Changing a nanobody against a Demequina regulator of ribonuclease activity B domain protein

The chemical problem at this site was to cover a surface that mixed greasy side chains with many acidic ones, and a few basic ones, without burying polar groups that had no partner. The target was a regulator of ribonuclease activity B domain-containing protein from Demequina, possibly just one domain of it, and the binder was a 116-residue nanobody. All structures were computed, and the binding outcomes were estimated from those models rather than measured.

Target sequence: MGLFSSLTGGRRKRVEPYGLWSDDAEQLERFVERGGAAEVPRDSEFSVSFSKEEAAREAGKALAEQRMRGELVAPSHGVDEWSILIYGRDQPLVPDFLRETVDMVERVAAEHGGEYEGWVAMYTAQEKAEWGVEPLFED

Starting nanobody: EVQLQASGGGLVQAGGSLRLSCAASRSFRLYYAYGWYRQAPGKQRELVASINNEGITKYPDSVKGRFAISRDNAENTVYLQMNSLKPEDTAVYYCNTESRYRDQFWGQGTQVTVSS

Predicted structure:
């Protein structure tokens, strides 16, 4: 079975020690395995998607009411969905931030007919000093 | 983190063609660029194609005109079309992606073998 056939719309479990959904906990484990120190503050980005502009705009208003910082992104370059990119600025990946942010953005997306697409978090320069790979594109 | 799965490798005669696929587990909105690399035994991994979210592509001289990268964002899949293959193209081919923070994530490789 391919990894991509396991995207879940089914049963999800909270797992220790963070009480995260299991797929988010696995992502955090991989982040730490690659040298990320979860308690060190860093930037992060969370994505939700919608098929219709109006739903995305309503979800964006709801997220703003929750004090979330975000950007509405129109369909472009083969992406046929409206997206909201929600930014975590200078926050550690601990339950008070990560769990609560994922729960909030997923709830708001579902309430407006959208889907939670996941998150990414920055590695600090110190954490990735040994990676040694050039960027794919210059600024 | 996205999980990437490269496939489509195999054995092909020199002058032949192959198309590699790289399926991503997460939306392209979180990842801003994709690249194909290859690594032959005893050599360093090298970039052979890249594409950003605006559709701009880059290739090194060694493959320019023979390789073409493309993406199907609806299926979260990136392709590498390889034409006019040479024995020197024999390698394990890897795809990777890059987040807005310039952090790079790698998939498992697929073997390409070009026989004379």
């Amino acid at each position: 079975m391919g990894l991509f056939s396991s995207l879940t719309g089914g049963r999800r479990k909270r797992v220790e020690p963070y009480g995260l959904w299991s797929d988010d906990a696995e992502q955090l484990e991989r982040f730490v395995e690659r040298g990320g120190a979860a308690e060190v503050p860093r930037d992060s980005e969370f994505s939700v998607s919608f098929s219709k502009e109006e739903a995305a705009r309503e979800a964006g208003k709801a997220l703003a009411e929750q004090r979330m910082r975000g950007e509405l992104v129109a369909p472009s370059h083969g992406v046929d969905e409206w997206s909201i990119l929600i930014y975590g600025r200078d926050q550690p990946l601990v339950p008070d931030f990560l769990r609560e942010t994922v729960d909030m953005v997923e709830r708001v997306a579902a309430e407006h007919g959208g889907e939670y697409e996941g998150w990414v978090a920055m590695y600090t320069a110190q954490e990735k000093a040994e990676w040694g790979v050039e960027p794919l594109f210059e600024d | 983190e996205v999980q990437l799965q490269a496939s489509g490798g195999g054995l092909v005669q020199a002058g032949g063609s192959l198309r590699l696929s790289c399926a991503a587990s997460r939306s392209f909105r979180l990842y801003y660029a994709y690249g194909w690399y290859r690594q032959a035994p005893g050599k360093q991994r090298e970039l052979v194609a890249s594409i950003n979210n605006e559709g701009i592509t880059k290739y090194p001289d060694s493959v320019k005109g023979r390789f073409a990268i493309s993406r199907d964002n609806a299926e979260n899949t990136v392709y590498l079309q390889m034409n006019s293959l040479k024995p020197e193209d024999t390698a394990v081919y890897y795809c990777n992606t890059e987040s807005r923070y310039r952090d790079q994530f790698w998939g498992q490789g697929t073997q390409v073998t070009v026989s004379s």

Numbering runs sequentially along each chain, not by an antibody scheme. In the starting model, CDR1 lay across the target's strands near Glu45 and Val120, CDR2 met its C-terminal tail at Leu136 and Phe137, and CDR3 touched both regions. Each variant was made from the best design up to that point, called the reference, and compared with it.

1. When arginine 29 was changed to lysine and aspartate 103 to glutamate, predicted recognition of the target deteriorated. In CDR1, Arg29 had rested against the target's Val73, Val79 and Ser83 and hydrogen-bonded to the backbone of Ala74 and Glu81. In CDR3, Asp103 had bonded to the backbone of target Tyr123 and paired with Lys128. The variant could not be placed reliably. Both charges were preserved, so reach or hydrogen-bond geometry probably mattered, though at which position was unclear.

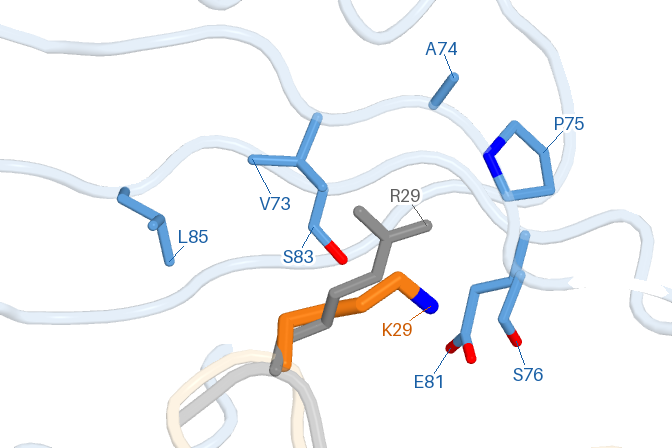
Arginine 29 to lysine near target Val73, Ala74, Glu81 and Ser83, with the old side chain gray, the new one orange and the target's residues blue. Each close-up shows one of several predicted models, with close polar atoms joined by dashes; some don't hold up in repeat predictions, and the text doesn't count them.

2. Tyrosine 34 to phenylalanine, together with asparagine 52 to aspartate, was computed to be strongly unfavorable. Tyr34 in CDR1 had only grazed target Leu136, while Asn52 in CDR2 had leaned on Phe137. No trustworthy complex emerged. A new carboxylate beside an aromatic ring on an acidic tail could have been costly, but so could the loss of the tyrosine hydroxyl.

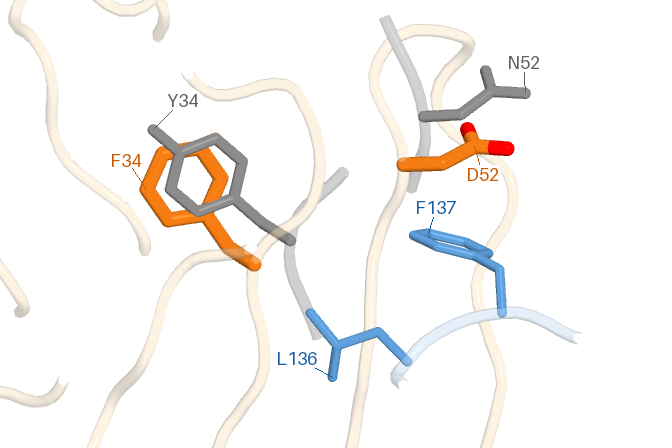
Asparagine 52 to aspartate and tyrosine 34 to phenylalanine, with target Leu136 and Phe137.

3. In silico, arginine 102 to valine with glutamine 104 to leucine left affinity about the same. Arg102 had touched target Pro135, bonded to the backbone of Phe137 and paired with Asp139, whereas valine lay against Lys128. Position 104, also in CDR3, traded Val133 and a bond to the Glu134 backbone for Trp131, keeping its own backbone bond to target Arg34. New contacts, including salt bridges elsewhere, apparently offset the losses, and the reference was retained.

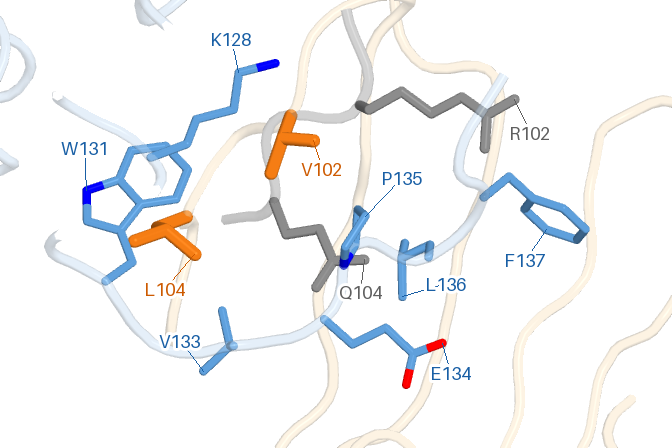
Arginine 102 to valine and glutamine 104 to leucine, with target Lys128, Trp131 and Val133 through Phe137.

4. Predicted affinity after changing arginine 102 to histidine and aspartate 103 to serine stood above that of the reference. His102 kept only the contact with target Pro135. Ser103 stayed against Tyr123, but bonded to the backbone of Ala121 instead and gave up the salt bridge to Lys128. Elsewhere, the binder's Glu1 and Arg26 gained salt bridges to target Arg30 and Glu117, yet those had also appeared in variant 3 without net benefit. The contacts did not really explain the gain, and both changes were carried forward.

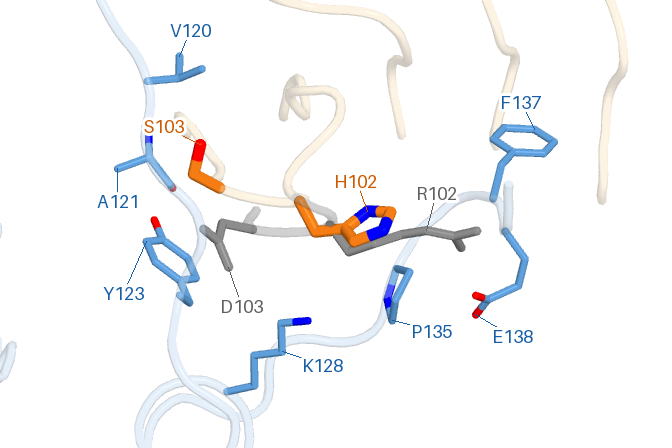
Arginine 102 to histidine and aspartate 103 to serine, with target Ala121, Tyr123, Lys128, Pro135 and Phe137.

5. Next came glutamate 98 to valine with histidine 102 to tryptophan, which hurt predicted binding badly. Glu98 in CDR3 had lain along target Pro135 and Leu136 and hydrogen-bonded to the Leu136 backbone, with His102 also beside Pro135. The variant's position on the target was too uncertain to read. Valine could not supply that side-chain bond, and tryptophan might have crowded the tail, but this pair could not separate the two effects.

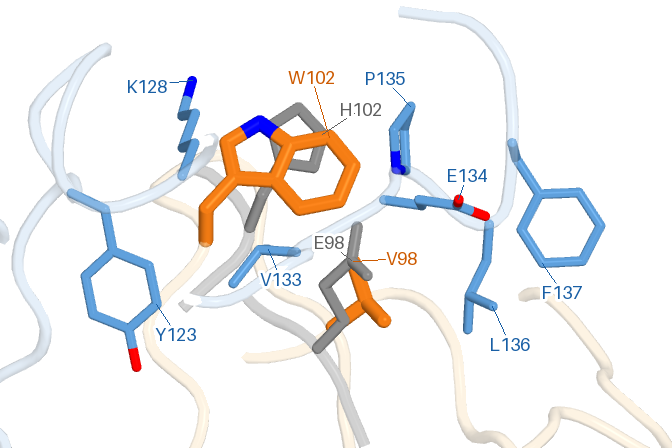
Histidine 102 to tryptophan and glutamate 98 to valine, with target Tyr123, Lys128 and Val133 through Phe137.

6. With glutamate 98 changed to isoleucine alone, modelled recognition deteriorated sharply. No dependable binding arrangement was found. Isoleucine might seem a natural neighbor for target Pro135 and Leu136, but a backbone amide needs a polar partner, however greasy the side chains around it. The likely cost was the glutamate's hydrogen bond to Leu136.

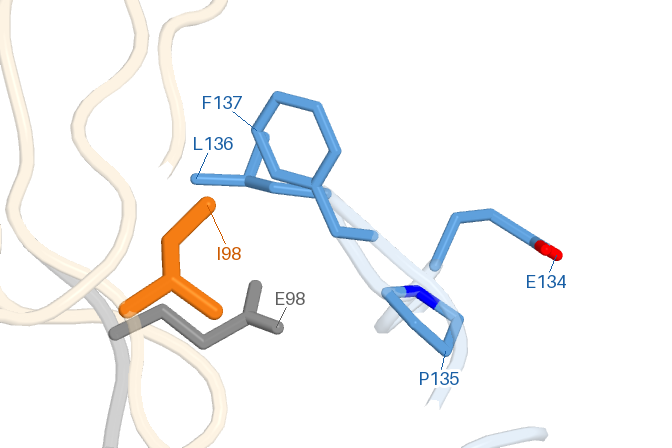
Glutamate 98 to isoleucine, laid onto the earlier design's pose, with target Glu134 through Phe137.

7. Serine 99 to tyrosine was highly unfavorable in the prediction. This small CDR3 residue had sat against Val120 on a target strand, and with tyrosine the complex could not be modelled convincingly. There was probably too little room for an aromatic ring.

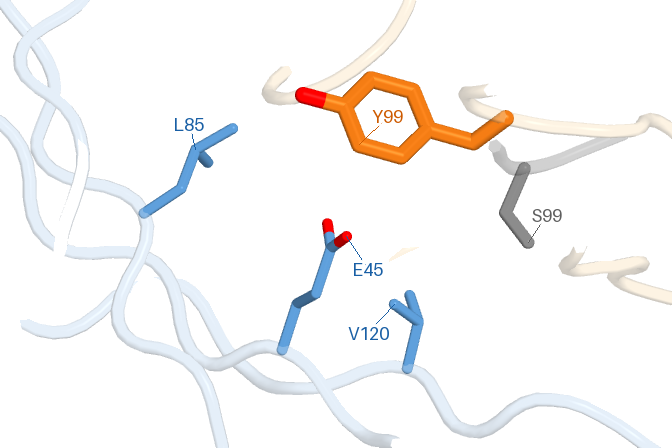
Serine 99 to tyrosine, with target Glu45, Leu85 and Val120.

8. By computation, asparagine 52 to threonine with isoleucine 56 to threonine raised affinity. Both CDR2 residues had contacted target Phe137; afterwards Thr52 only brushed it and Thr56 had no consistent partner. Meanwhile the binder's Tyr32 picked up Phe137, Leu30 reached target Phe46, and Glu1 paired with Arg34. A trimmer CDR2 may have let the tail settle toward CDR1, although neither change could be credited alone. Both entered the reference.

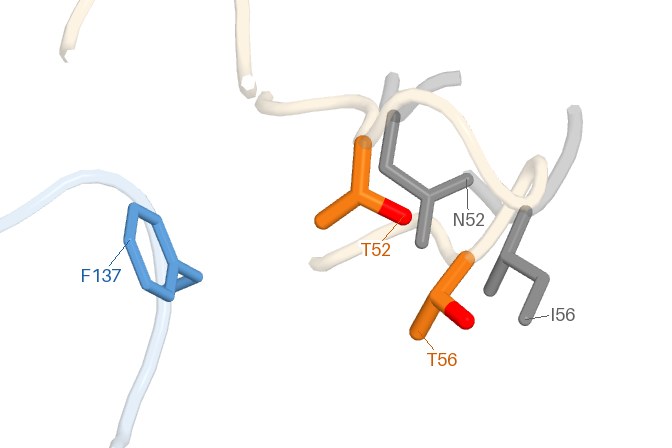
Asparagine 52 to threonine and isoleucine 56 to threonine, with target Phe137.

9. Expected affinity after changing glycine 35 to lysine fell far below that of the reference. Gly35, at the end of CDR1, had just skimmed target Leu136, and the variant yielded no credible placement. Even a faint contact can mark a tight space: a long, charged side chain here plausibly intruded where the leucine needed to lie.

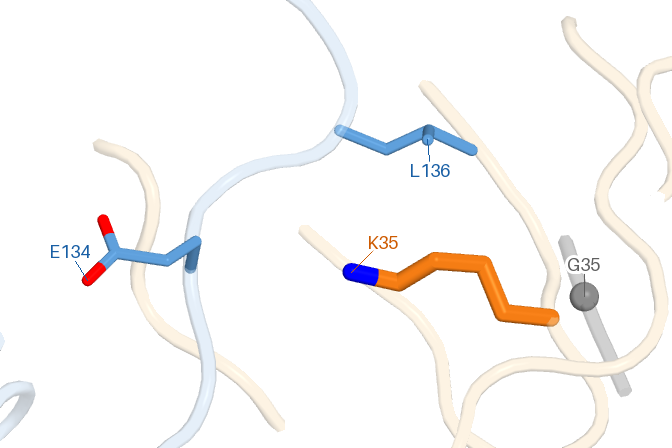
Glycine 35 to lysine, with target Glu134 and Leu136.

10. Then there was tyrosine 101 to aspartate, which helped predicted binding. The CDR3 tyrosine had spread over target Asp43, Ser44, Glu45, Val120, Ala121 and Met122. Of these, aspartate kept only Met122, but it formed a salt bridge to Lys128 and bonded to that lysine through its own backbone. Nearby, the binder's Tyr31 gained Val120, Glu98 gained Phe137, and Ser99 shifted from Val120 to Met122. A well-placed charge pair, with this resettling, seemed worth more than the ring's broad contact. This variant became the reference.

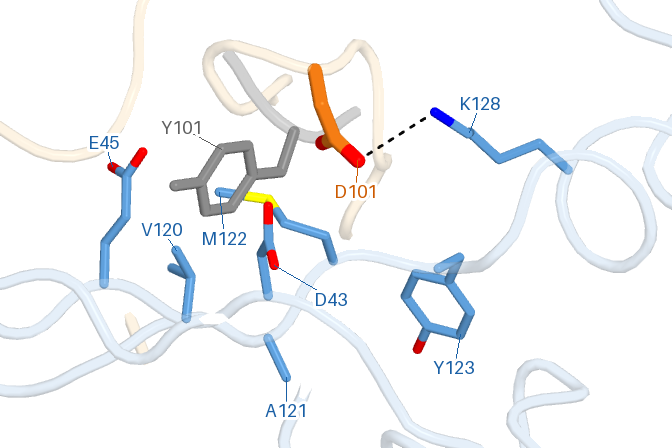
Tyrosine 101 to aspartate, with target Asp43, Glu45, Val120, Met122 and Lys128.

11. Once arginine 29 was changed to asparagine and glutamate 98 to leucine, predicted recognition deteriorated severely. Arg29 had stretched along target Val73, Val79, Ser83 and Leu85, bonding to Ala74 and Ser76, while Glu98 had held the Leu136 backbone. The model gave no secure orientation. Asparagine lacked arginine's reach and leucine lacked glutamate's polarity, so either could have been responsible.

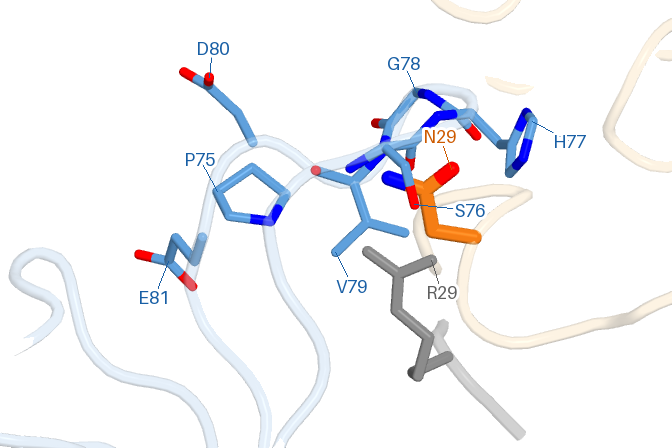
Arginine 29 to asparagine, laid onto the earlier design's pose, with the target loop from Pro75 to Glu81.

12. Asparagine 53 to isoleucine, combined with glutamate 98 to tryptophan, was predicted to be very unfavorable. Ile53 in CDR2 preserved both the contact and the main-chain hydrogen bond with target His77. Trp98 still touched Leu136 but lost the bond to its backbone, along with Pro135 and Phe137, and the binder's Asp101 lost its salt bridge to Lys128. The contacts pointed to position 98, without clearing position 53.

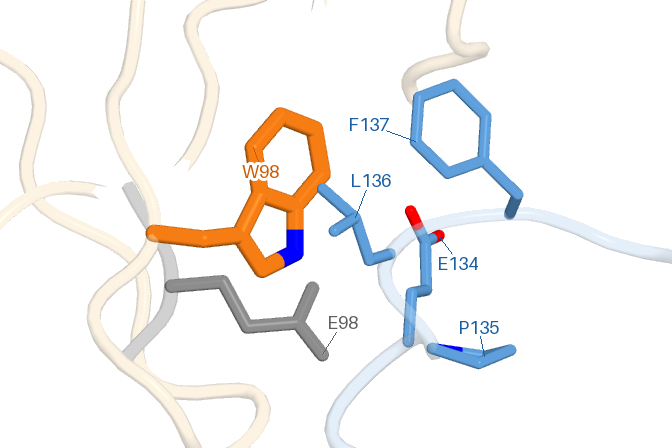
Glutamate 98 to tryptophan, with target Glu134 through Phe137.

13. In silico, glutamate 98 to valine, this time alone, lowered affinity greatly. Valine retained contact with target Leu136 but let go of Pro135, Phe137 and the backbone hydrogen bond. The binder's Leu30 also slipped off Glu45 and Val120, and new bonds from Tyr37 and Asn73 evidently did not compensate. Every hydrophobic replacement at 98 had now fared poorly, suggesting that the polar grip on the tail was what counted.

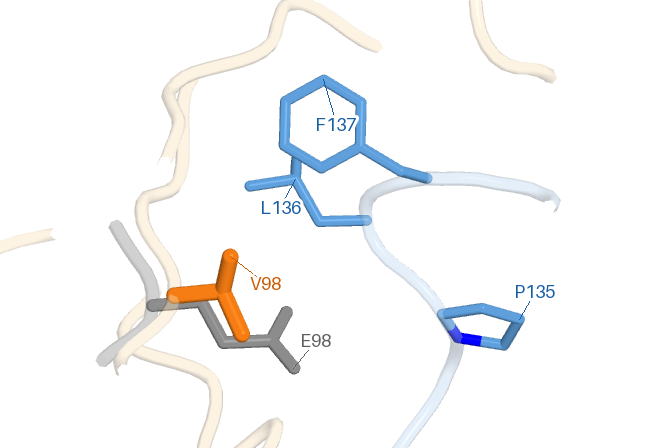
Glutamate 98 to valine, with target Pro135, Leu136 and Phe137.

14. Modelled affinity after changing leucine 30 to tyrosine stood far below that of the reference. This CDR1 leucine had nestled among target Glu45, Ser47, Trp119 and Val120, and tyrosine kept only Val120. The binder's Arg29 also left Ser83, and Arg100 lost its salt bridge to Glu45. The larger ring probably could not seat itself on the strands and disturbed its neighbors.

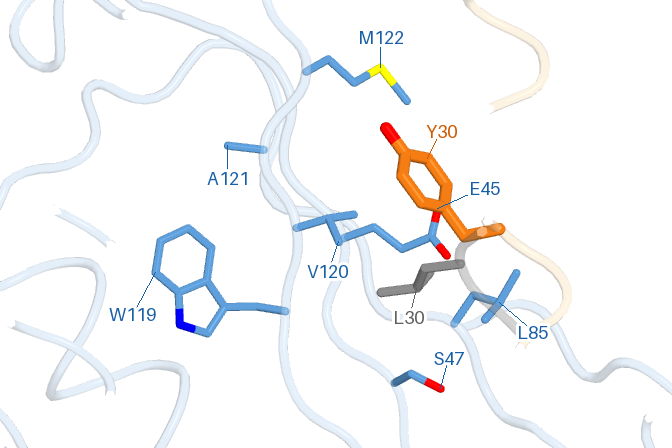
Leucine 30 to tyrosine, with target Glu45, Ser47, Trp119 and Val120.

15. Turning to leucine 30 to isoleucine with tyrosine 32 to tryptophan, the pair hurt predicted binding greatly. Ile30 held target Glu45 and Val120 but lost Ser47 and Trp119, while Trp32, also in CDR1, touched Phe137 as tyrosine had. CDR2 gained contact with Phe137, but Glu98 lost it, and the Arg100 salt bridge to Glu45 again disappeared. The resemblance to variant 14 suggested that leucine's particular shape mattered, though tryptophan may have contributed.

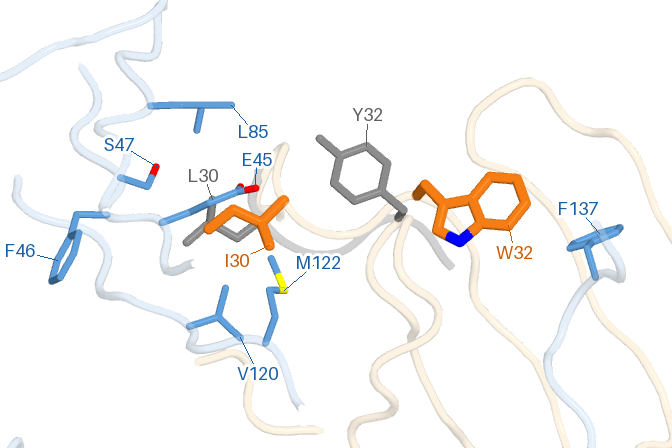
Leucine 30 to isoleucine and tyrosine 32 to tryptophan, with target Glu45, Ser47, Val120 and Phe137.

16. When glutamate 54 was changed to threonine and arginine 100 to asparagine, computed recognition deteriorated. Thr54 in CDR2 kept only a trace of the glutamate's contact with target His77. In CDR3, the short, neutral Asn100 replaced a salt bridge to Glu45 with glancing contacts to Glu45, Met122, Phe137 and Asp139. The lost charge pair was a plausible cause, but it was not tested alone.

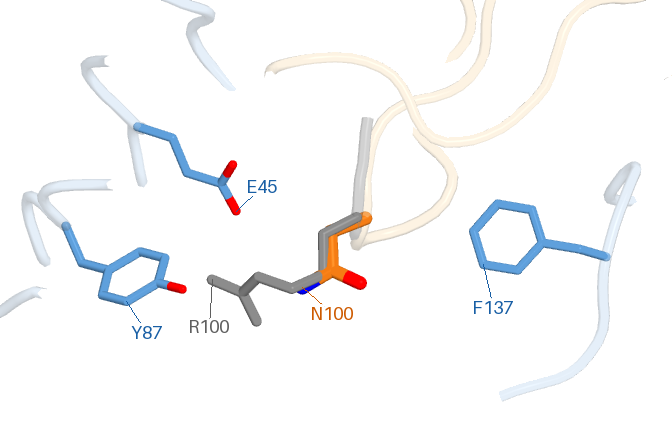
Arginine 100 to asparagine, with target Glu45, Tyr87 and Phe137.

The best design overall was variant 10, which carried Thr52, Thr56, Asp101, His102 and Ser103. It was predicted to bind far better than the starting nanobody, and its interface was modelled with confidence.

Final nanobody: EVQLQASGGGLVQAGGSLRLSCAASRSFRLYYAYGWYRQAPGKQRELVASITNEGTTKYPDSVKGRFAISRDNAENTVYLQMNSLKPEDTAVYYCNTESRDHSQFWGQGTQVTVSS

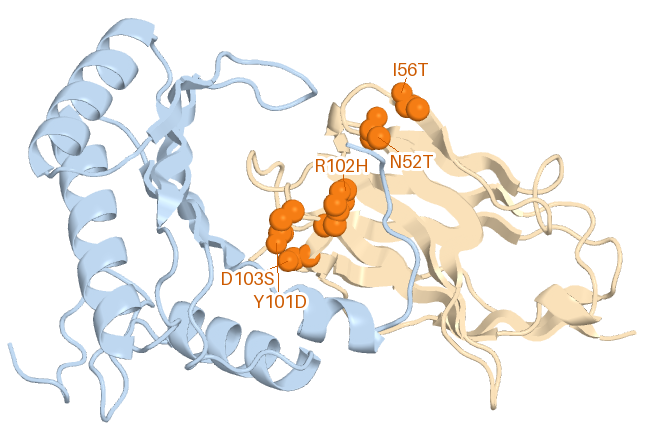
The whole final complex, with the target pale blue, the binder pale orange and the side chains that differ from the start as orange spheres.

For this target, the predictions favored a binder that held both the strands and the tail. The clearest preferences were for glutamate at 98 to bond to the target's Leu136 backbone, leucine at 30 to fit among Glu45, Ser47, Trp119 and Val120, and aspartate at 101 to meet Lys128. On weaker evidence from paired changes, they favored long, basic arginines at 29 and 100, facing the loop after Val73 and the acidic Glu45 respectively, along with threonines at 52 and 56, histidine at 102 and serine at 103. They argued against hydrophobic residues at 98, a reshaped side chain at 30, and added bulk in place of Gly35 or Ser99.